A binder to this site on a Eubacteriales acylphosphatase had to cover nonpolar side chains and strand backbone while accommodating the charged residues around them, including glutamates on an adjacent helix. All structures and binding effects were computed rather than measured, and may be mistaken.

Target sequence: MSAVRRRWRFEGRVQGVGFRYFATCAAQKLGLTGWVANNWDGSVTLEAQGEPAQLEKLVPIIERTCRWGRIEGMTVKNLPLEEHEYGFEERSGD

Starting antibody Fv, numbered sequentially along each chain: VH: QVQLVQSGAEVKKPGASVKVSCKAFGYVYRILYYHWVRQAPGQGLEWVGWIRRYNGKTNYAQKFQGRVTMTRDTSISTAYMELSRLRSDDTAVYYCARLYEAGYEEDIWGQGTMVTVSS VL: DIQMTQSPSSVSASVGDRVTIACRASESVGDFLNWYQQRPGKAPQLLIYAARLLQSGVPSRFSGSGSGTDFTLTINSLQPEDFATYYCQQYDDGTWTFGGGTKLEIK

Predicted complex (target, then binder):
């Protein structure tokens, strides 16, 4: 199975609720590489790369673990792979 | 545990408009988008567009730009699709649906609404 | 809008046969490709998502392959309940489009 890369943009109650923390924990457990960051407009951008089956588990895990958050909008886009990407990290915004 | 129930069949003349409703029951917060998909008799599936439940933003297939309007009323968990300037080739079953997208486990379809356009 | 081209438009086959159905996108959709099964008089049902992952409850005789622009649905050892119409559908970057469908008929 080849790895793939995806970008999500999440809207709703996704800042100030631990969303980036739980996204990072979920991605690390799933063996995904990438990053998550807050945007100035209150949304969150998440890029993740890895096995498609693991990527499909990411959002459900975040929703279950980030109790105080609520996803109200989600856009997803496929991206080219990033070579030499190691680990998954929380980034400062924008 | 989401169910989509649509309004009943409609018969319209060419040039008229039709408005189909789609009421959601159950845990409706899992619906991020209401999709509309149509199917003419004996033909394939055709995506009409979506409306985002939270803020009402829409995206229409290019073929329907200028003729379709999608709205929703969050207080009654209902989405609407209005198609104007009807012609005979708009005769189809119109489905509302929650379509699978990355991370959601269920694909959920309404029962469909037959719209017949005839002279 | 991304165009999806399915081939063939129809297939005649017998129980036990192996069938393949092709789907081609006008531009890359990555792995954002679903396959639907539709039986006469019913709403479509999701069969495969993310190009190759089986929906819960779908028999292992169904498989999907491909990425980017070229995708294949394969049905091994056809069963009577598999005679239906099959659609591919892309969902990249906020748009959804369906292929023209492939009708699978009993020989």
């Amino acid at each position: 199975m080849s790895a793939v890369r995806r970008r999500w943009r999440f809207e709703g109650r996704v800042q100030g609720v631990g969303f980036r923390y739980f996204a990072t924990c979920a991605a690390q457990k799933l063996g995904l590489t990438g990053w998550v960051a807050n945007n100035w407009d209150g949304s969150v951008t998440l890029e993740a790369q890895g096995e498609p089956a693991q990527l499909e588990k990411l959002v459900p895990i975040i929703e279950r673990t980030c109790r105080w958050g609520r996803i109200e909008g989600m856009t997803v886009k496929n991206l080219p792979l990033e070579e030499h990407e190691y680990g998954f990290e929380e980034r400062s915004g924008d | 545990q989401v169910q989509l129930v649509q309004s009943g069949a409609e018969v319209k003349k060419p040039g008229a408009s039709v408005k189909v409703s789609c009421k959601a029951f159950g845990y409706v917060y899992r619906i991020l988008y209401y999709h509309w998909v149509r199917q003419a008799p004996g033909q394939g599936l055709e995506w009409v567009g979506w409306i985002r439940r939270y803020n009402g933003k829409t995206n229409y297939a290019q073929k329907f730009q200028g003729r379709v309007t999608m709205t929703r009323d969050t207080s009654i968990s209902t989405a609407y699709m209005e198609l104007s300037r009807l012609r005979s080739d708009d005769t189809a079953v119109y489905y509302c649906a929650r379509l699978y997208e990355a991370g959601y486990e269920e694909d959920i379809w309404g029962q469909g609404t037959m719209v017949t356009v005839s002279s | 809008d991304i165009q999806m081209t399915q081939s063939p438009s129809s297939v005649s086959a017998s129980v036990g046969d192996r069938v393949t159905i092709a789907c081609r996108a006008s531009e890359s959709v990555g792995d954002f490709l679903n396959w639907y099964q539709q039986r006469p008089g019913k709403a479509p049902q999701l069969l495969i998502y993310a190009a190759r992952l089986l929906q819960s409850g779908v028999p292992s005789r169904f498989s999907g392959s491909g990425s980017g622009t070229d995708f294949t649905l394969t049905i091994n050892s056809l069963q009577p309940e598999d005679f239906a119409t099959y659609y591919c559908q892309q969902y990249d970057d906020g748009t959804w489009t369906f292929g023209g469908g492939t009708k699978l008929e009993i020989k």

In trial 1, heavy-chain L32M/light-chain G30Y, predicted binding deteriorated sharply. Leu32 had rested against target Ile71, Glu72 and Gly73, while Gly30 had grazed target Asn78. The variant could not be placed reliably, so crowding by the tyrosine remained only a possible explanation.

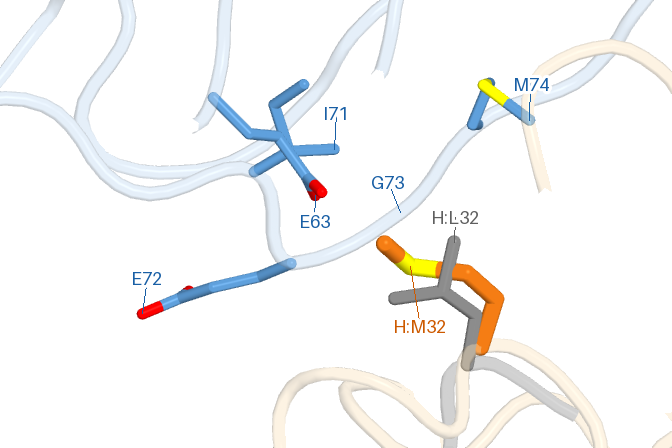
Heavy-chain L32M, with the old side chain gray, the new one orange, and target Glu63 and Ile71 through Met74 blue. In every panel, a dashed line is a polar contact in that particular model; the description keeps to bonds found in a majority of the models.

In trial 2, the light-chain D31Y/D93N variant was predicted to bind less tightly than the start. Tyr31 lay against target Met1, Val4 and Pro52, which apparently did not offset losing the aspartate's salt bridge to target Arg6. Position 93 stayed peripheral, and light-chain Tyr49 lost contact with target Glu56.

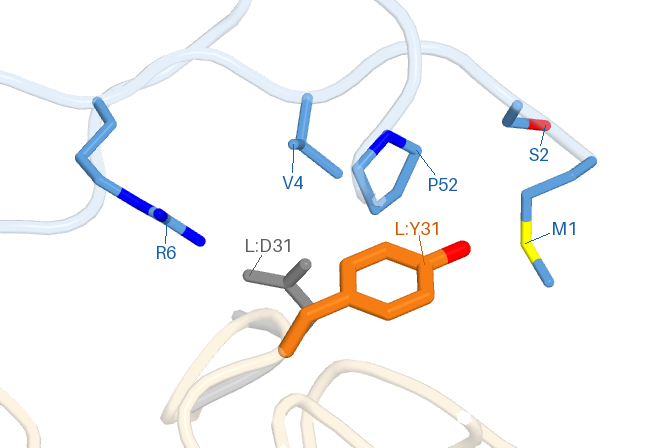
Light-chain D31Y beside target Met1, Val4, Arg6 and Pro52.

With heavy-chain E101D/light-chain R52E in trial 3, binding was expected to decrease greatly. Glu101 had contacted target Met74 and Val76, and Arg52 target Met1. Without a dependable model, the effects of the shorter side chain and the reversed charge could not be traced.

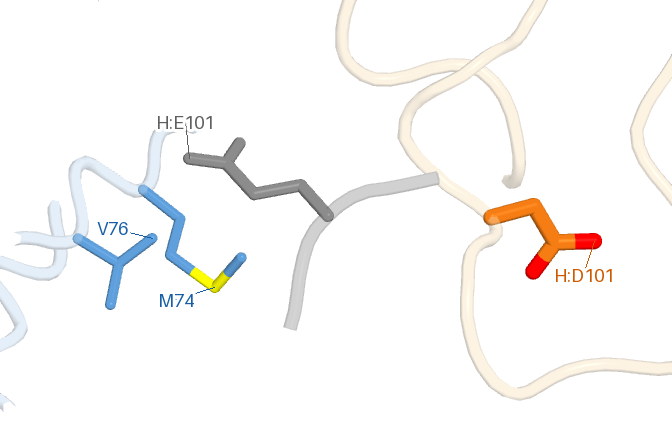
Heavy-chain E101D, overlaid on the earlier pose, near target Met74 and Val76.

In trial 4, heavy-chain E101Y/Y104Q made for a better predicted binder, which became the best design so far. Tyr101 covered target Met74, Thr75 and Val76 and hydrogen-bonded to the Val76 backbone; its ring plausibly suited this largely nonpolar patch better than a carboxylate. Gln104 kept neither the former tyrosine's hydrogen bond to target Glu63 nor its contact with Met74. Neither substitution was tested alone.

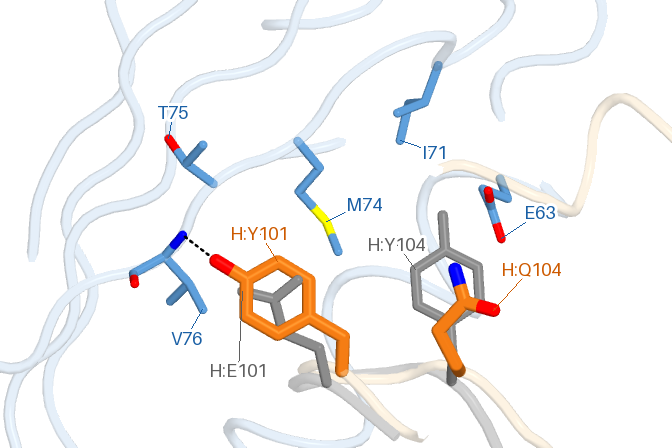
Heavy-chain E101Y/Y104Q with target Glu63, Met74, Thr75 and Val76.

Trial 5, heavy-chain L32K/Y101V, was modelled as affinity-lowering. Lys32 exchanged leucine's contacts with target Glu72 and Met74 for contact with Ile71 and a salt bridge to Glu63. Val101 scarcely reached the target strand and lacked the backbone hydrogen bond, a loss that may have outweighed the new charge pair.

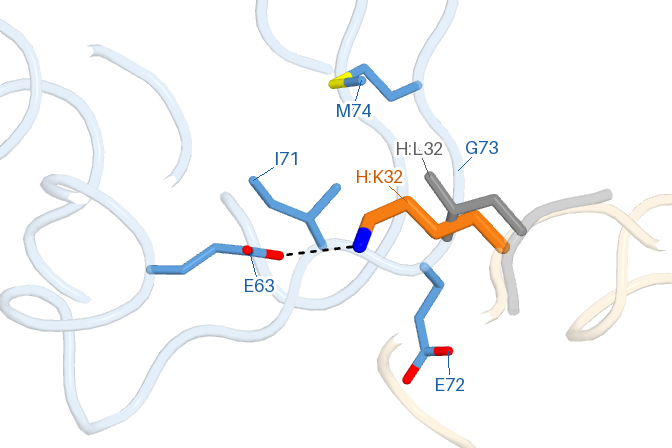
Heavy-chain L32K among target Glu63, Ile71, Glu72 and Met74.

Carrying heavy-chain G103A/light-chain D31L in trial 6, the binder was severely impaired in predicted binding. The Gly103 backbone had hydrogen-bonded to target Glu56, and Asp31 had paired with target Arg6. Leucine could not supply that charge, and an added methyl group may have strained the heavy-chain loop, but no trustworthy pose emerged.

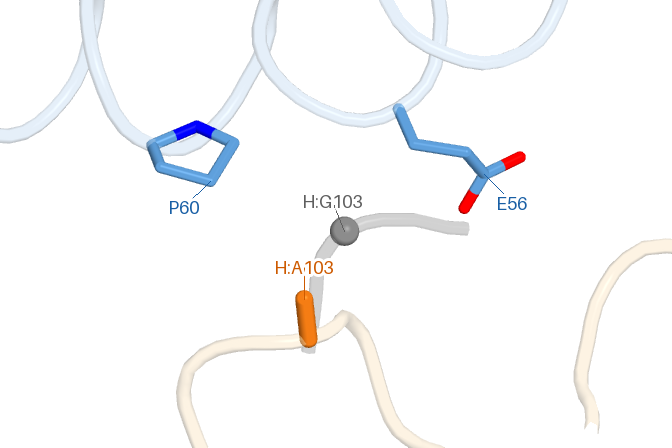
Heavy-chain G103A, overlaid on the earlier pose, near target Glu56 and Pro60.

In trial 7, heavy-chain Y29E/R52Y, predicted binding persisted roughly unchanged, and the pair was not kept. Glu29 gave up most of tyrosine's contact with target Arg70. Tyr52 replaced the salt bridge to target Glu11 with a hydrogen bond, lay against Glu11 and Gly73, and hydrogen-bonded to the Met74 backbone. Gains and losses may have cancelled, or both may have mattered little.

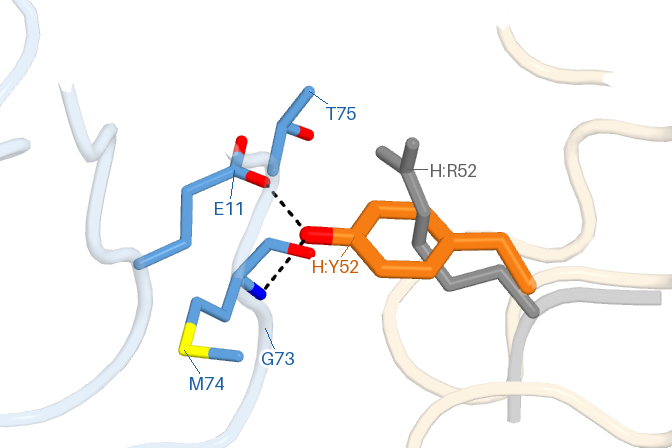
Heavy-chain R52Y beside target Glu11, Gly73, Met74 and Thr75.

In trial 8, the heavy-chain R52T/E105G variant was predicted to bind more tightly and was carried forward. Thr52 lost the salt bridge to target Glu11, while position 105 had no lasting target contact before or after. The contacts did not explain the gain, although they suggested that this bridge was dispensable.

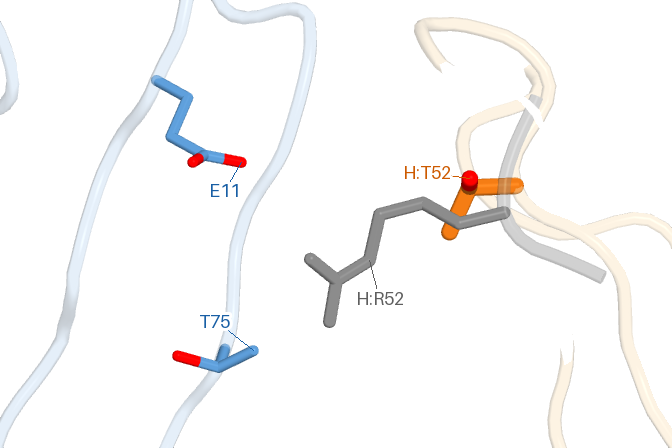
Heavy-chain R52T near target Glu11 and Thr75.

With heavy-chain Y101R/light-chain D31Y in trial 9, binding was expected to fall far below that of the best design so far. Arg101 only brushed the target stretch from Met74 to Val76, without tyrosine's backbone hydrogen bond. Tyr31 met target Val4 and Pro52 but again forfeited the Arg6 salt bridge. Both losses probably contributed.

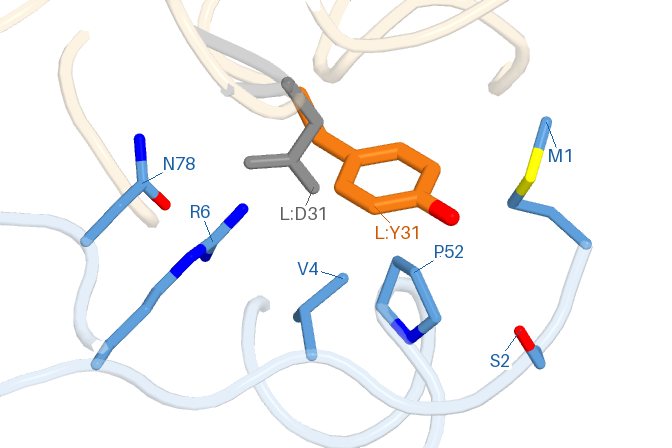
Light-chain D31Y with target Val4, Arg6, Pro52 and Asn78.

In trial 10, heavy-chain Y54K/A102V made for a much worse predicted binder. Tyr54 had leaned on target Glu11 and Glu72, whereas Lys54 engaged only Glu72, adding a salt bridge. Val102 contacted target Val76 as alanine had. Lost aromatic surface or crowding by the branched valine was possible, but the contacts did not account for so large a drop.

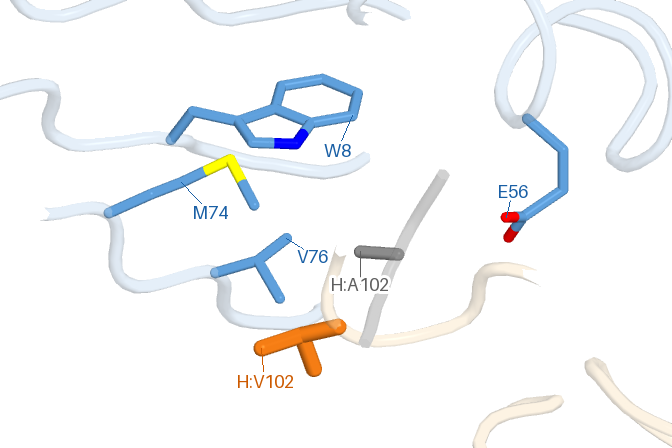
Heavy-chain A102V among target Trp8, Glu56, Met74 and Val76.

Trial 11, heavy-chain Y29R/light-chain Q55E, was modelled as affinity-enhancing, and both substitutions were retained. Where Tyr29 had rested on target Arg70, Arg29 brought a like charge close, which is ordinarily unfavorable. Light-chain position 55 made no persistent target contact in either form, leaving the improvement unexplained.

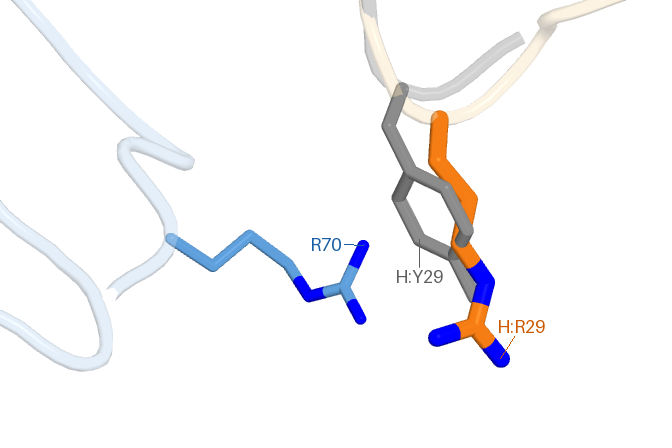
Heavy-chain Y29R beside target Arg70.

Carrying heavy-chain Y100G/Y101W in trial 12, the binder was greatly weakened in predicted binding. Tyr100 had both lain against and hydrogen-bonded to target Glu56, while Tyr101 had covered target Met74 through Val76. Glycine removed one ring and tryptophan enlarged the other, possibly disrupting the loop's fit, although the variant's placement was too uncertain to tell.

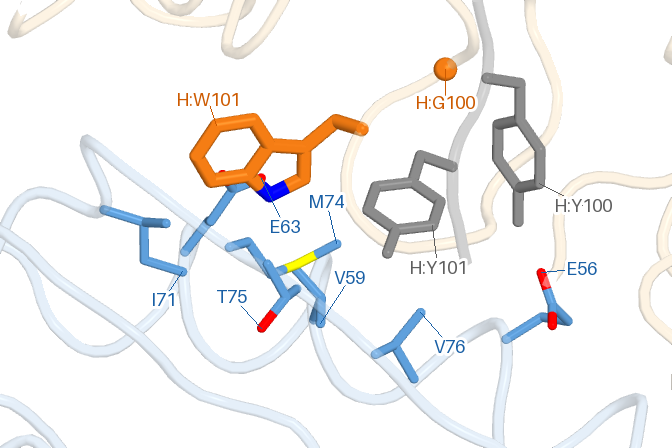
Heavy-chain Y100G/Y101W, overlaid on the earlier pose, with target Glu56, Met74, Thr75 and Val76.

In trial 13, heavy-chain Y100W/light-chain F32L, computed binding deteriorated steeply. Leu32 preserved phenylalanine's contacts with target Arg6, Val76, Lys77 and Asn78. Trp100, lacking the hydroxyl, no longer held target Glu56, and heavy-chain Gly103 also lost its hydrogen bond there. This loosened hold was a plausible cause, although several other contacts also shifted.

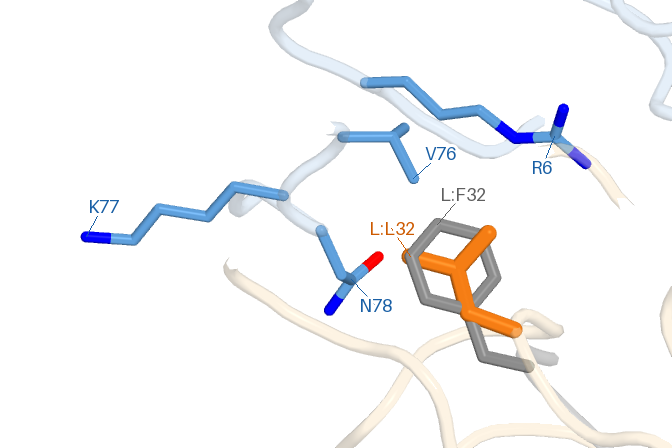
Light-chain F32L against target Arg6, Val76, Lys77 and Asn78.

With heavy-chain Y101Q/Q104S in trial 14, binding was expected to drop sharply. Gln101 contacted target Met74 and hydrogen-bonded to its backbone, but relinquished Thr75 and Val76. Gln104 had by now settled against target Val59 and Met74, whereas the shorter serine merely skimmed Met74. Reduced coverage of nonpolar surface was the likely cost.

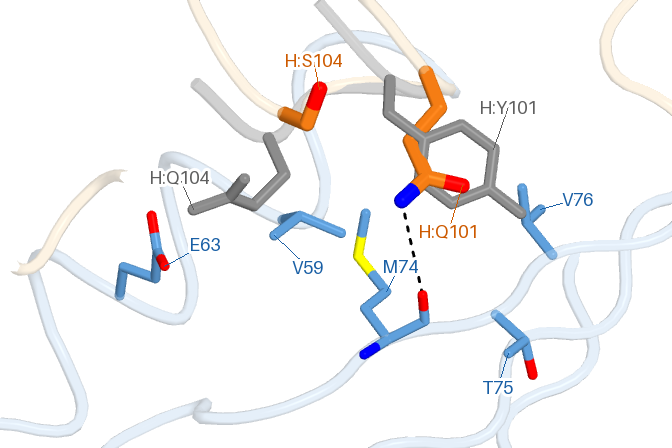
Heavy-chain Y101Q/Q104S with target Val59, Met74, Thr75 and Val76.

Trial 15, light-chain R52S/D92N, was modelled as roughly affinity-preserving and was not adopted. Position 52 had no stable target contact with either side chain, and position 92 remained at the fringe of target Asn78. Elsewhere, a new hydrogen bond from heavy-chain Gln104 to target Glu63 may have balanced the one lost between heavy-chain Gly103 and target Glu56.

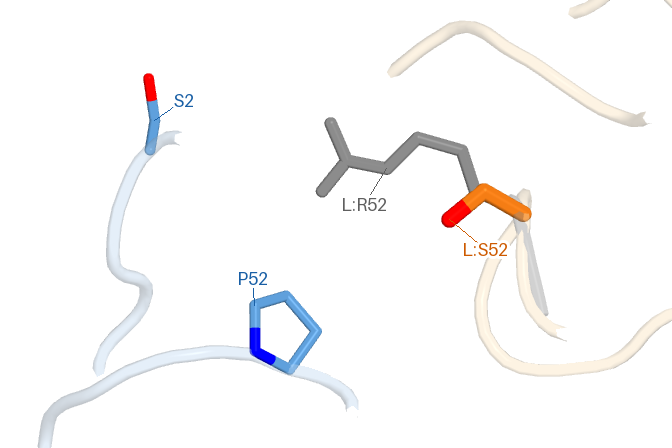
Light-chain R52S near target Ser2 and Pro52.

The best design overall was that of trial 11, combining heavy-chain Y29R/R52T/E101Y/Y104Q/E105G with light-chain Q55E. It was predicted to bind far better than the start, with a confidently modelled interface.

Final sequence: VH: QVQLVQSGAEVKKPGASVKVSCKAFGYVRRILYYHWVRQAPGQGLEWVGWITRYNGKTNYAQKFQGRVTMTRDTSISTAYMELSRLRSDDTAVYYCARLYYAGQGEDIWGQGTMVTVSS VL: DIQMTQSPSSVSASVGDRVTIACRASESVGDFLNWYQQRPGKAPQLLIYAARLLESGVPSRFSGSGSGTDFTLTINSLQPEDFATYYCQQYDDGTWTFGGGTKLEIK

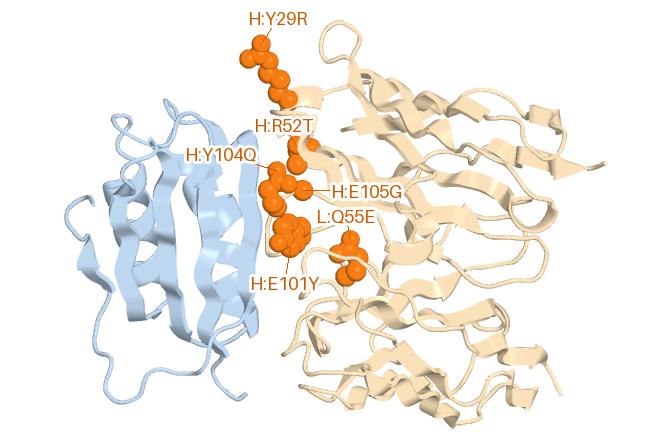
The whole final complex, with the target pale blue, the binder pale orange, and side chains that differ from the start as orange spheres.

The predictions favored an interface centered on the third heavy-chain binding loop, though paired substitutions left each position's role an inference. Tyr100 and the Gly103 backbone supplied hydrogen bonds to target Glu56, and Tyr101 laid a ring across target Met74 through Val76. The small Ala102 fitted against target Val76, and Gln104 was long enough to reach target Val59 and Met74. Around this core, heavy-chain Leu32 covered target Ile71 through Gly73, and light-chain Phe32 covered target Val76 through Asn78. An acidic light-chain Asp31 paired with target Arg6. Heavy-chain Arg30 and Tyr33, never varied, held target Glu63 and the Met74 backbone, respectively.

Change was tolerated at heavy-chain 29, 52 and 105 and light-chain 55 and 92. The predictions disfavored variants that replaced either central tyrosine, enlarged heavy-chain 102 or 103, altered position 32 of either chain, or removed the negative charge at light-chain 31.